Student: Which surface does this nanobody cover on its target, an actinomycete ArsR/SmtB family metalloregulator and transcription factor?

The target is MAAATHPSMESLNLPTVLHALADPIRLGLVRLLSDGEERAWGDLDAPIANSTLSYHLKVLRSAGITRTREEGKRCFVRLRNDDLEDRFPGLLTTTLTLASGSATGIAEVGLHSTKQ

The starting nanobody, numbered sequentially, is EVQLQESGGGLVQAGGSLRLSCAASGRTFSILYMGWFRQAPGKEREFVAEITWKSGSTYYADSVKGRFTISRDNAKNTVYLQMNSLKPEDTAVYYCAAITKYSPRYDYWGQGTQVTVSS

Predicted structure:
């Protein structure tokens, strides 16, 4: 099993989840991941340094909002949508609805453009 | 609390196909994810595929994408791994595993089933 540590669904803590979501970069990351796709960490394009991006991804993982999968030297991240909806019905869905579009205070996080 | 039993392993020629099954029993209501892992001799166990129990979303290791398909039958508490276009490097013991709502990781494992792909 990969070394990344994630809280069990039963241990998810509402204040911790809310605190992790209370950040413009982390909201942008959650919005990007809301399509349910797994993304390589290196493909994420956020308006911050890479070391800061790694910190935010670890905050989301530790709160149980995301899962990280290691494959060799690469890390992949996806949203724990089913777990959050089971534990806190409506929380993630409402947050994503409010975060859609050009909502104030949410950072634009995208994917690095691919060549060719 | 959750017990897993694999079946369907065997010997197959390169280019062939095989379907593995994993039956879950016990406290199956608690299952969140089921997955397949494999371990070749002298190598570390590696991820192959995962399915989310509720929504059915699937995820694959790069080495098997396009060749393997994970699926589930919730009525039978069973997960399948359809392995097509098999290569000798797919030779390994394949393990079914589960994450429950009480566990932070894959804590429940089957005994494993051998898949051998001859060249």
């Amino acid at each position: 099993m990969a070394a990344a540590t994630h809280p069990s669904m039963e241990s998810l803590n509402l204040p911790t989840v809310l605190h992790a979501l209370a950040d413009p970069i982390r909201l942008g990351l959650v919005r990007l991941l809301s399509d349910g796709e797994e993304r390589a960490w290196g493909d994420l394009d956020a308006p911050i340094a890479n070391s800061t991006l790694s910190y935010h991804l670890k905050v989301l993982r530790s709160a149980g909002i995301t899962r990280t999968r290691e494959e060799g030297k690469r890390c992949f991240v996806r949203l724990r949508n089913d777990d959050l909806e089971d534990r806190f019905p409506g929380l993630l869905t409402t947050t994503l609805t409010l975060a859609s579009g050009s909502a104030t205070g949410i950072a634009e996080v995208g994917l690095h453009s691919t060549k060719q | 609390e959750v017990q897993l039993q694999e079946s369907g392993g065997g010997l197959v020629q390169a280019g062939g196909s095989l379907r593995l099954s994993c039956a879950a029993s016990g406290r199956t209501f608690s299952i969140l994810y089921m997955g397949w892992f494999r371990q070749a001799p002298g190598k570390e166990r590696e991820f192959v595929a995962e399915i989310t129990w509720k929504s059915g979303s699937t995820y694959y290791a790069d080495s098997v994408k396009g060749r393997f398909t994970i699926s589930r039958d919730n009525a039978k508490n069973t997960v399948y791994l359809q392995m097509n276009s098999l290569k000798p490097e797919d030779t390994a013991v394949y393990y079914c595993a589960a994450i429950t709502k009480y566990s932070p990781r894959y804590d429940y494992w089957g005994q494993g089933t051998q898949v051998t792909v001859s060249s």

Tutor: It covers the target's N-terminal stretch around M9 and E10, strands carrying R67 and R78, and the helical acids D82 and D83. These structures and binding effects are computed, however plausible, and none is measured.

Student: What happens to binding when the nanobody carries Y33E/K101G?

Tutor: It probably deteriorates sharply. Y33 in CDR1 lies against target R67 and hydrogen-bonds to D83, while K101 in CDR3 pairs backbones with target M9 and E10. The mutant cannot be placed reliably. Glutamate might repel D83, and glycine might loosen the loop.

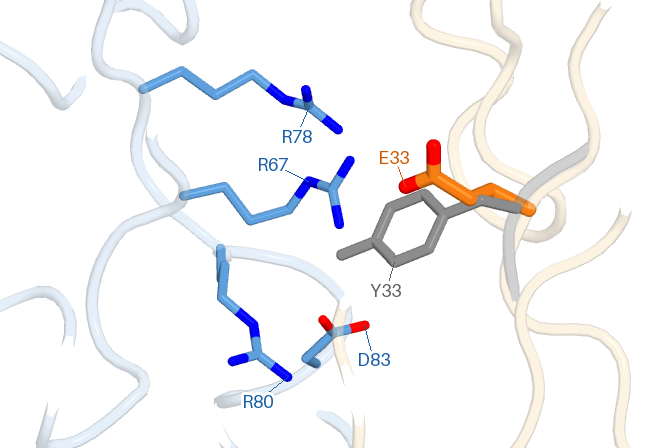
Y33E overlaid on the earlier pose near target R67 and D83, with the old side chain gray, the new orange and target residues blue. Dashes in these pictures mark polar contacts in a single prediction; the text counts only contacts that most of the models share.

Student: Is Y33W/Y106F better, worse or a tie?

Tutor: Far worse, by prediction, with no dependable pose. Tryptophan is bulkier and lacks the hydroxyl suited to target D83. Y106 in CDR3 only grazes target R67, so I suspect position 33 more.

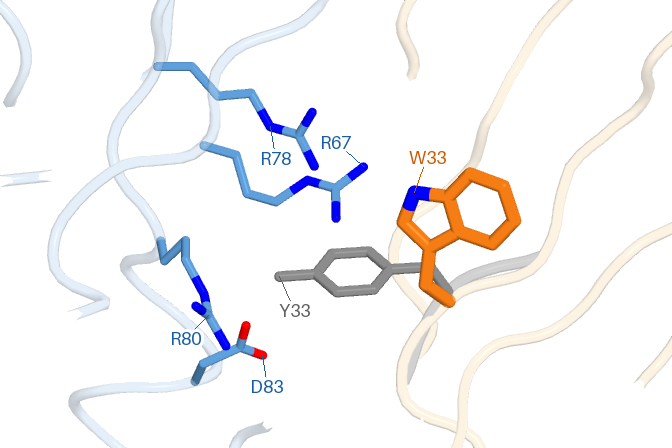
Y33W overlaid on the earlier pose near target R67 and D83.

Student: Does Y33I/T52S make a stronger binder, a weaker one or neither?

Tutor: A much weaker one is expected, and its placement is uncertain. Isoleucine offers target D83 no hydrogen bond, while serine removes a methyl from CDR2 near target R78 and D82.

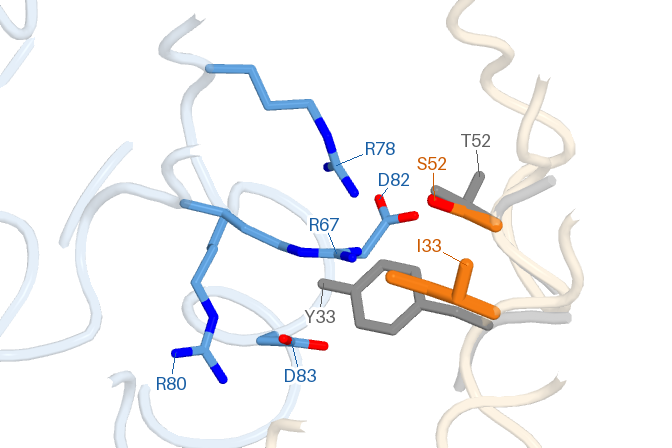
Y33I/T52S beside target R67, R78, D82 and D83.

Student: What does Y33H/Y106F do?

Tutor: Binding probably deteriorates, and the pose is unresolved. With Y106F in both mutants, histidine fares less badly than tryptophan. Perhaps a small polar ring better imitates tyrosine between target R67 and D83.

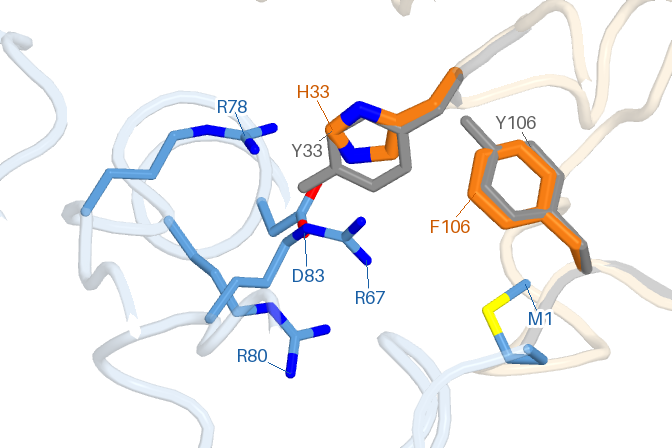
Y33H/Y106F overlaid on the earlier pose near target R67 and D83.

Student: How would you tag E50S/K101L?

Tutor: Predicted far worse, without a trustworthy pose. E50 in CDR2 forms salt bridges with target R67 and R78, which serine cannot. Leucine also removes a positive charge near target E10, so either swap could matter.

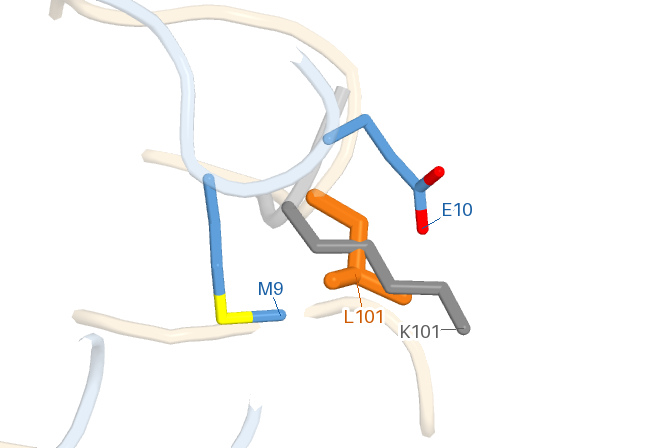
K101L overlaid on the earlier pose near target M9 and E10.

Student: Where does Y59W/Y102S fall?

Tutor: It is a much stronger predicted binder and becomes the current lead. In CDR2, W59 keeps tyrosine's hydrogen bond to the target's G36 backbone and still covers E38 and R78, but loses the hydrogen bond to R78. In CDR3, Y102 rested on target E10, whereas serine just brushes S8 and E10. These contacts don't explain the gain.

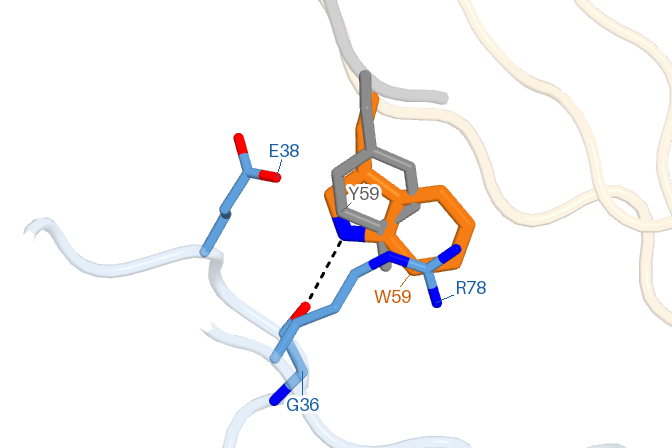
Y59W beside target G36, E38 and R78.

Student: What happens on adding L32V/S102K?

Tutor: Binding probably improves, making this the current lead. V32 in CDR1 keeps leucine's hydrophobic contact with target M9. K102 reaches target E10, where its positive charge may help, although no salt bridge appears.

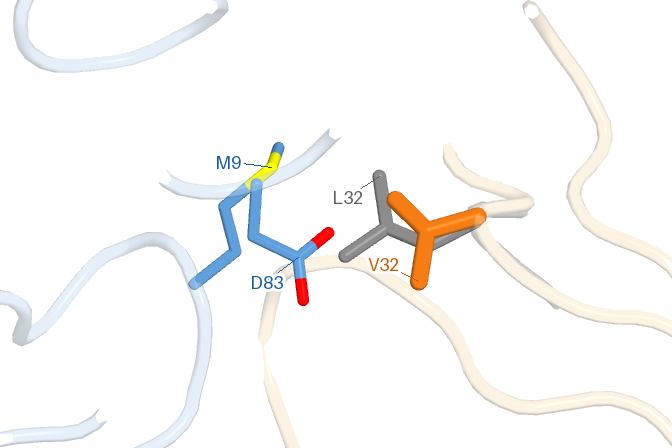
L32V beside target M9 and D83.

Student: What verdict does W59Y/P104T get?

Tutor: Better, as modelled, so both swaps carry forward. Y59 holds the same target contacts as tryptophan. In CDR3, P104 leaned on target H6 and S8; T104 makes a backbone hydrogen bond with H6, plausibly helped by the amide hydrogen proline lacks. The binder's R105 gains contact with target T5, while its K54 loses a salt bridge to D86.

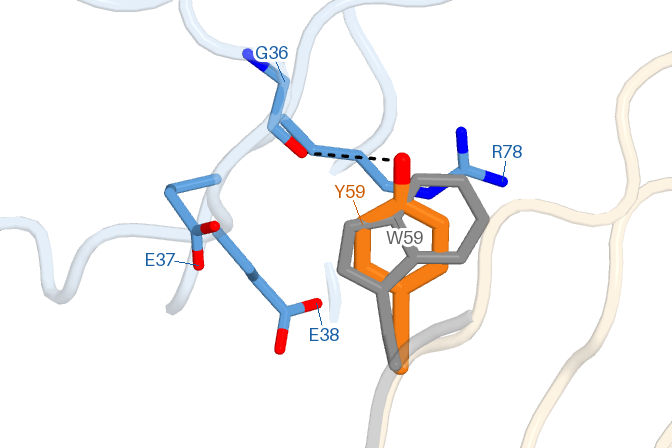
W59Y beside target G36, E37, E38 and R78.

Student: Is T52I/Y106N stronger or weaker?

Tutor: Much weaker in the prediction, with no settled pose. In the current lead, T52 hydrogen-bonds to target D82, which isoleucine's side chain cannot do. Asparagine also removes a ring near target R67.

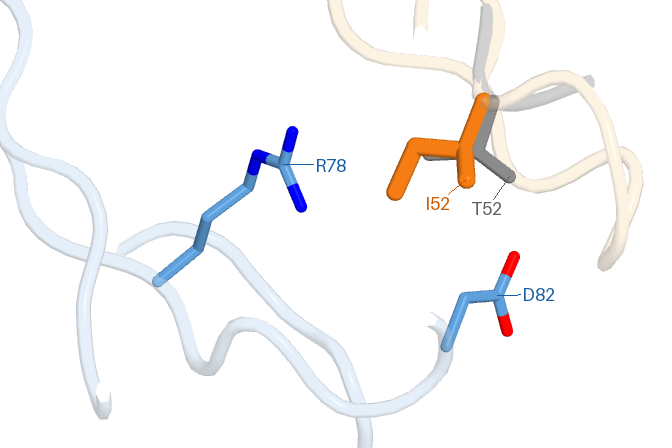
T52I overlaid on the earlier pose near target R78 and D82.

Student: How does binding respond to Y59D/K102N?

Tutor: It probably drops steeply, and the placement is doubtful. Aspartate replaces the ring covering target E38 and R78 with a charge that may repel E38. Asparagine gives up lysine's charge beside target E10.

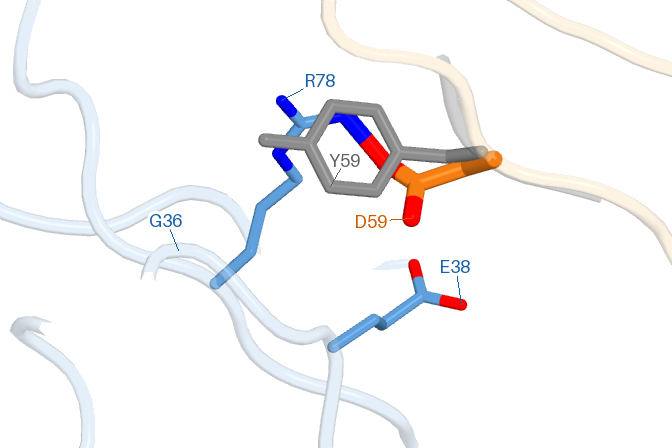
Y59D beside target G36, E38 and R78.

Student: Better, worse or level for R105Y/Y106S?

Tutor: Far worse, computationally, with no clear docking arrangement. R105 touches target T5, while Y106 hardly meets R67. Such modest contacts explain little; perhaps these residues support CDR3's shape.

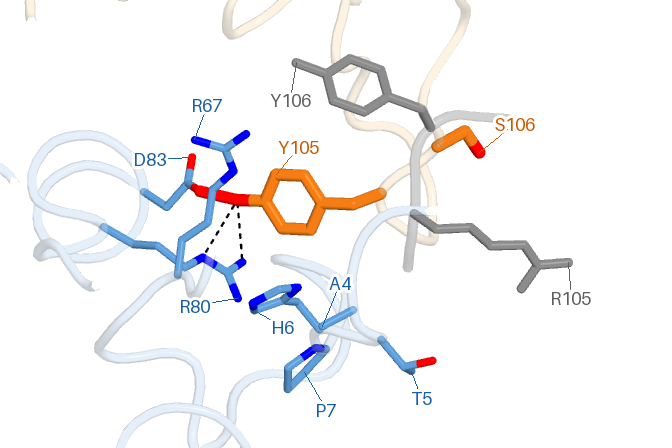
R105Y/Y106S beside target T5, H6 and R67.

Student: How would you sort K102Y/T104P?

Tutor: As a much weaker predicted binder. Y102 still meets target E10, but proline loses the backbone bond with H6. The binder's K101 no longer nestles against target E10, and R105 leaves T5, though K54 regains its salt bridge to D86. Only L32V separates this mutant from the start, so the CDR3 pair matters, at least jointly.

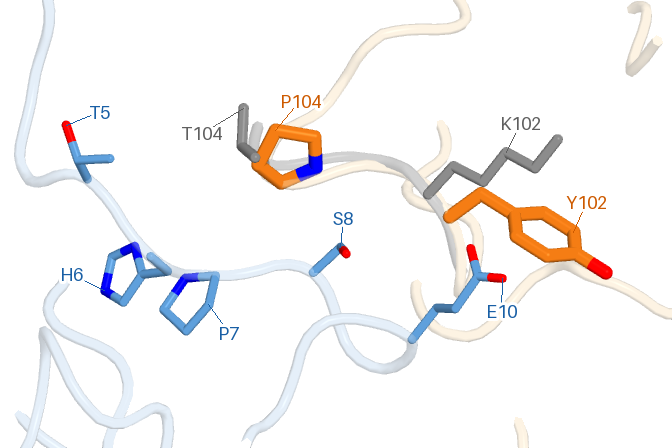
K102Y/T104P beside target H6, S8 and E10.

Student: What follows from K54E/K101Y?

Tutor: Binding probably deteriorates greatly, and the nanobody sits differently. K54 in CDR2 was close to target D82 and D86, which might repel glutamate. E54 instead bonds to the target's M9 backbone, uncomfortably near the acidic E10. Y101 abandons target M9 and E10 for A4 and T5.

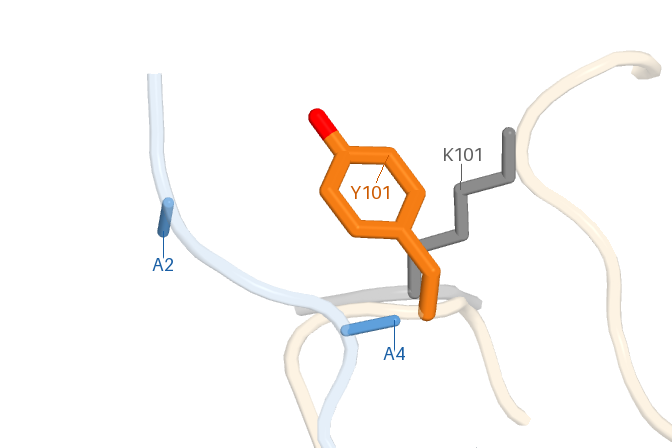
K101Y near target A2 and A4, with the old binder overlaid on the new pose.

Student: Which tag fits S55T/I99M?

Tutor: Far worse is the prediction. S55 in CDR2 hydrogen-bonds to target D82 through both backbone and side chain. Threonine presses against D82 but loses the backbone bond, perhaps because its methyl crowds the site. In CDR3, M99 skims target R67 just as isoleucine did.

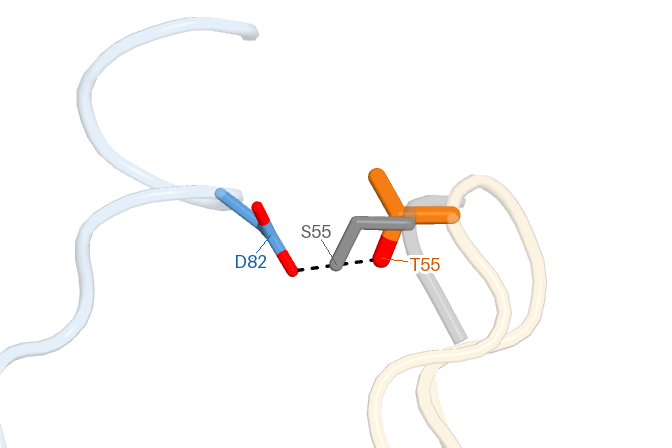
S55T beside target D82.

Student: Which bin takes Y33R/T52V?

Tutor: Much weaker expected binding, with an indeterminate pose. Arginine could pair with target D83 but would sit beside the positive R67. Valine mimics threonine's shape without the hydroxyl for target D82.

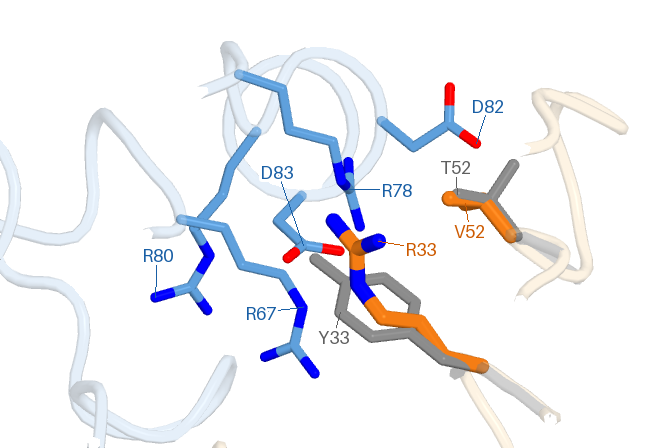
Y33R/T52V overlaid on the earlier pose near target R67, D82 and D83.

Student: What becomes of binding with E50Y/S103T?

Tutor: It probably falls heavily, and no convincing pose emerges. Tyrosine, like serine earlier, cannot balance target R67 and R78. S103 in CDR3 only skirts target H6 and S8, so the lost charge seems the likelier cause.

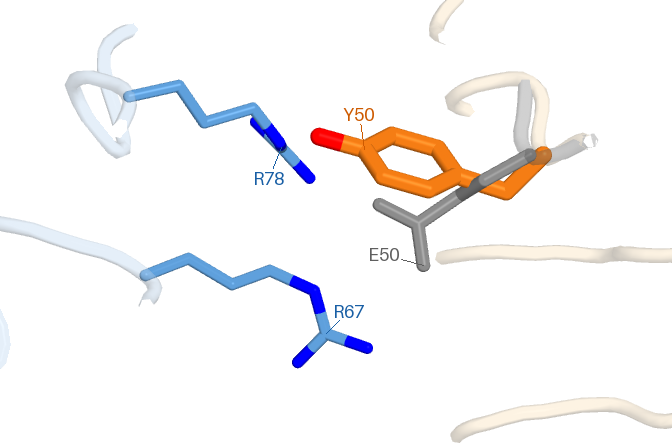
E50Y overlaid on the earlier pose near target R67 and R78.

Student: How do you rate K101N/T104Q?

Tutor: Worse, by the model. N101 stays against target M9 and E10 but loses backbone pairing with M9. Q104 trades the backbone bond with target H6 for hydrogen bonds to R67, and touches H6 and R80. The binder's K102 gains a salt bridge to target E10, while R105 leaves T5. The new bonds apparently don't repay the lost backbone pairing.

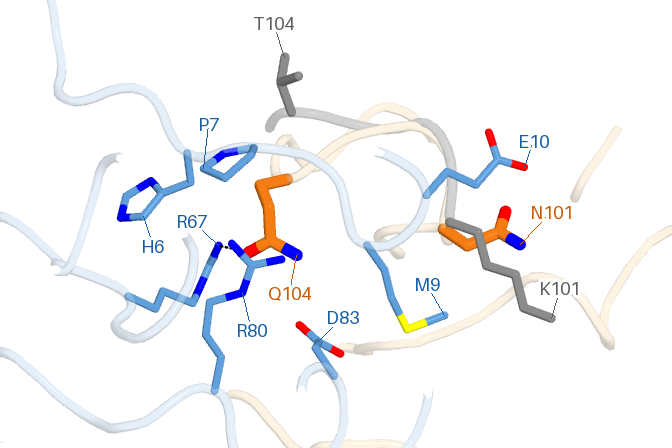
K101N/T104Q beside target H6, M9, E10 and R67.

Student: Stronger, weaker or unchanged with Y33R/K101E?

Tutor: Predicted much weaker, with no reliable placement. Each swap could bring like charges together: arginine beside target R67, and glutamate beside target E10.

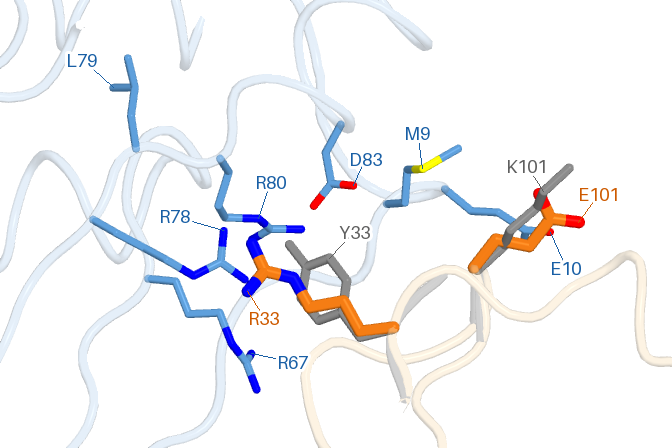
Y33R/K101E overlaid on the earlier pose near target E10, R67 and D83.

Student: Which design comes out best overall?

Tutor: The one carrying L32V/Y102K/P104T, with far better predicted binding than the start and a confidently modelled interface.

Its sequence is EVQLQESGGGLVQAGGSLRLSCAASGRTFSIVYMGWFRQAPGKEREFVAEITWKSGSTYYADSVKGRFTISRDNAKNTVYLQMNSLKPEDTAVYYCAAITKKSTRYDYWGQGTQVTVSS

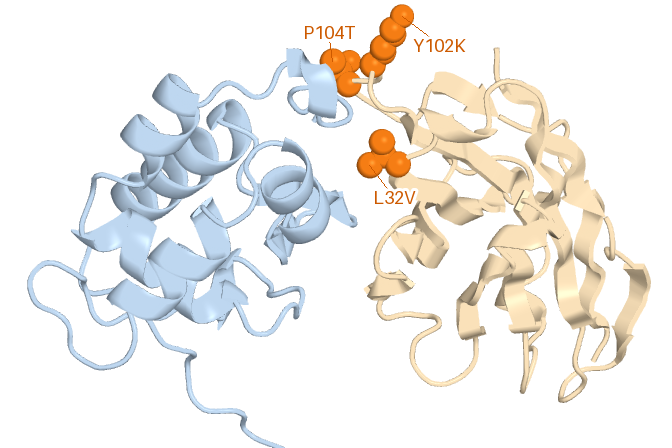
The final complex, with the target pale blue, the binder pale orange and side chains that differ from the start as orange spheres.

Student: So what does this target want from a binder?

Tutor: The predictions favor Y33 between target R67 and D83, an acid at 50 for R67 and R78, small hydroxyl side chains at 52 and 55 for D82, and an aromatic at 59 over E38 and R78. The binder's framework adds F47 against target R69 and D62 opposite R74.

For the target's N-terminal stretch, they favor a hydrophobic residue at 32 against M9, lysines at 101 and 102 near E10, T104 pairing backbones with H6, and R105 against T5. Because swaps came in pairs, individual preferences remain inferences. The predictions argue against replacing Y33, neutralizing E50, putting acids at 54, 59 or 101, and disrupting CDR3's backbone pairing with the target.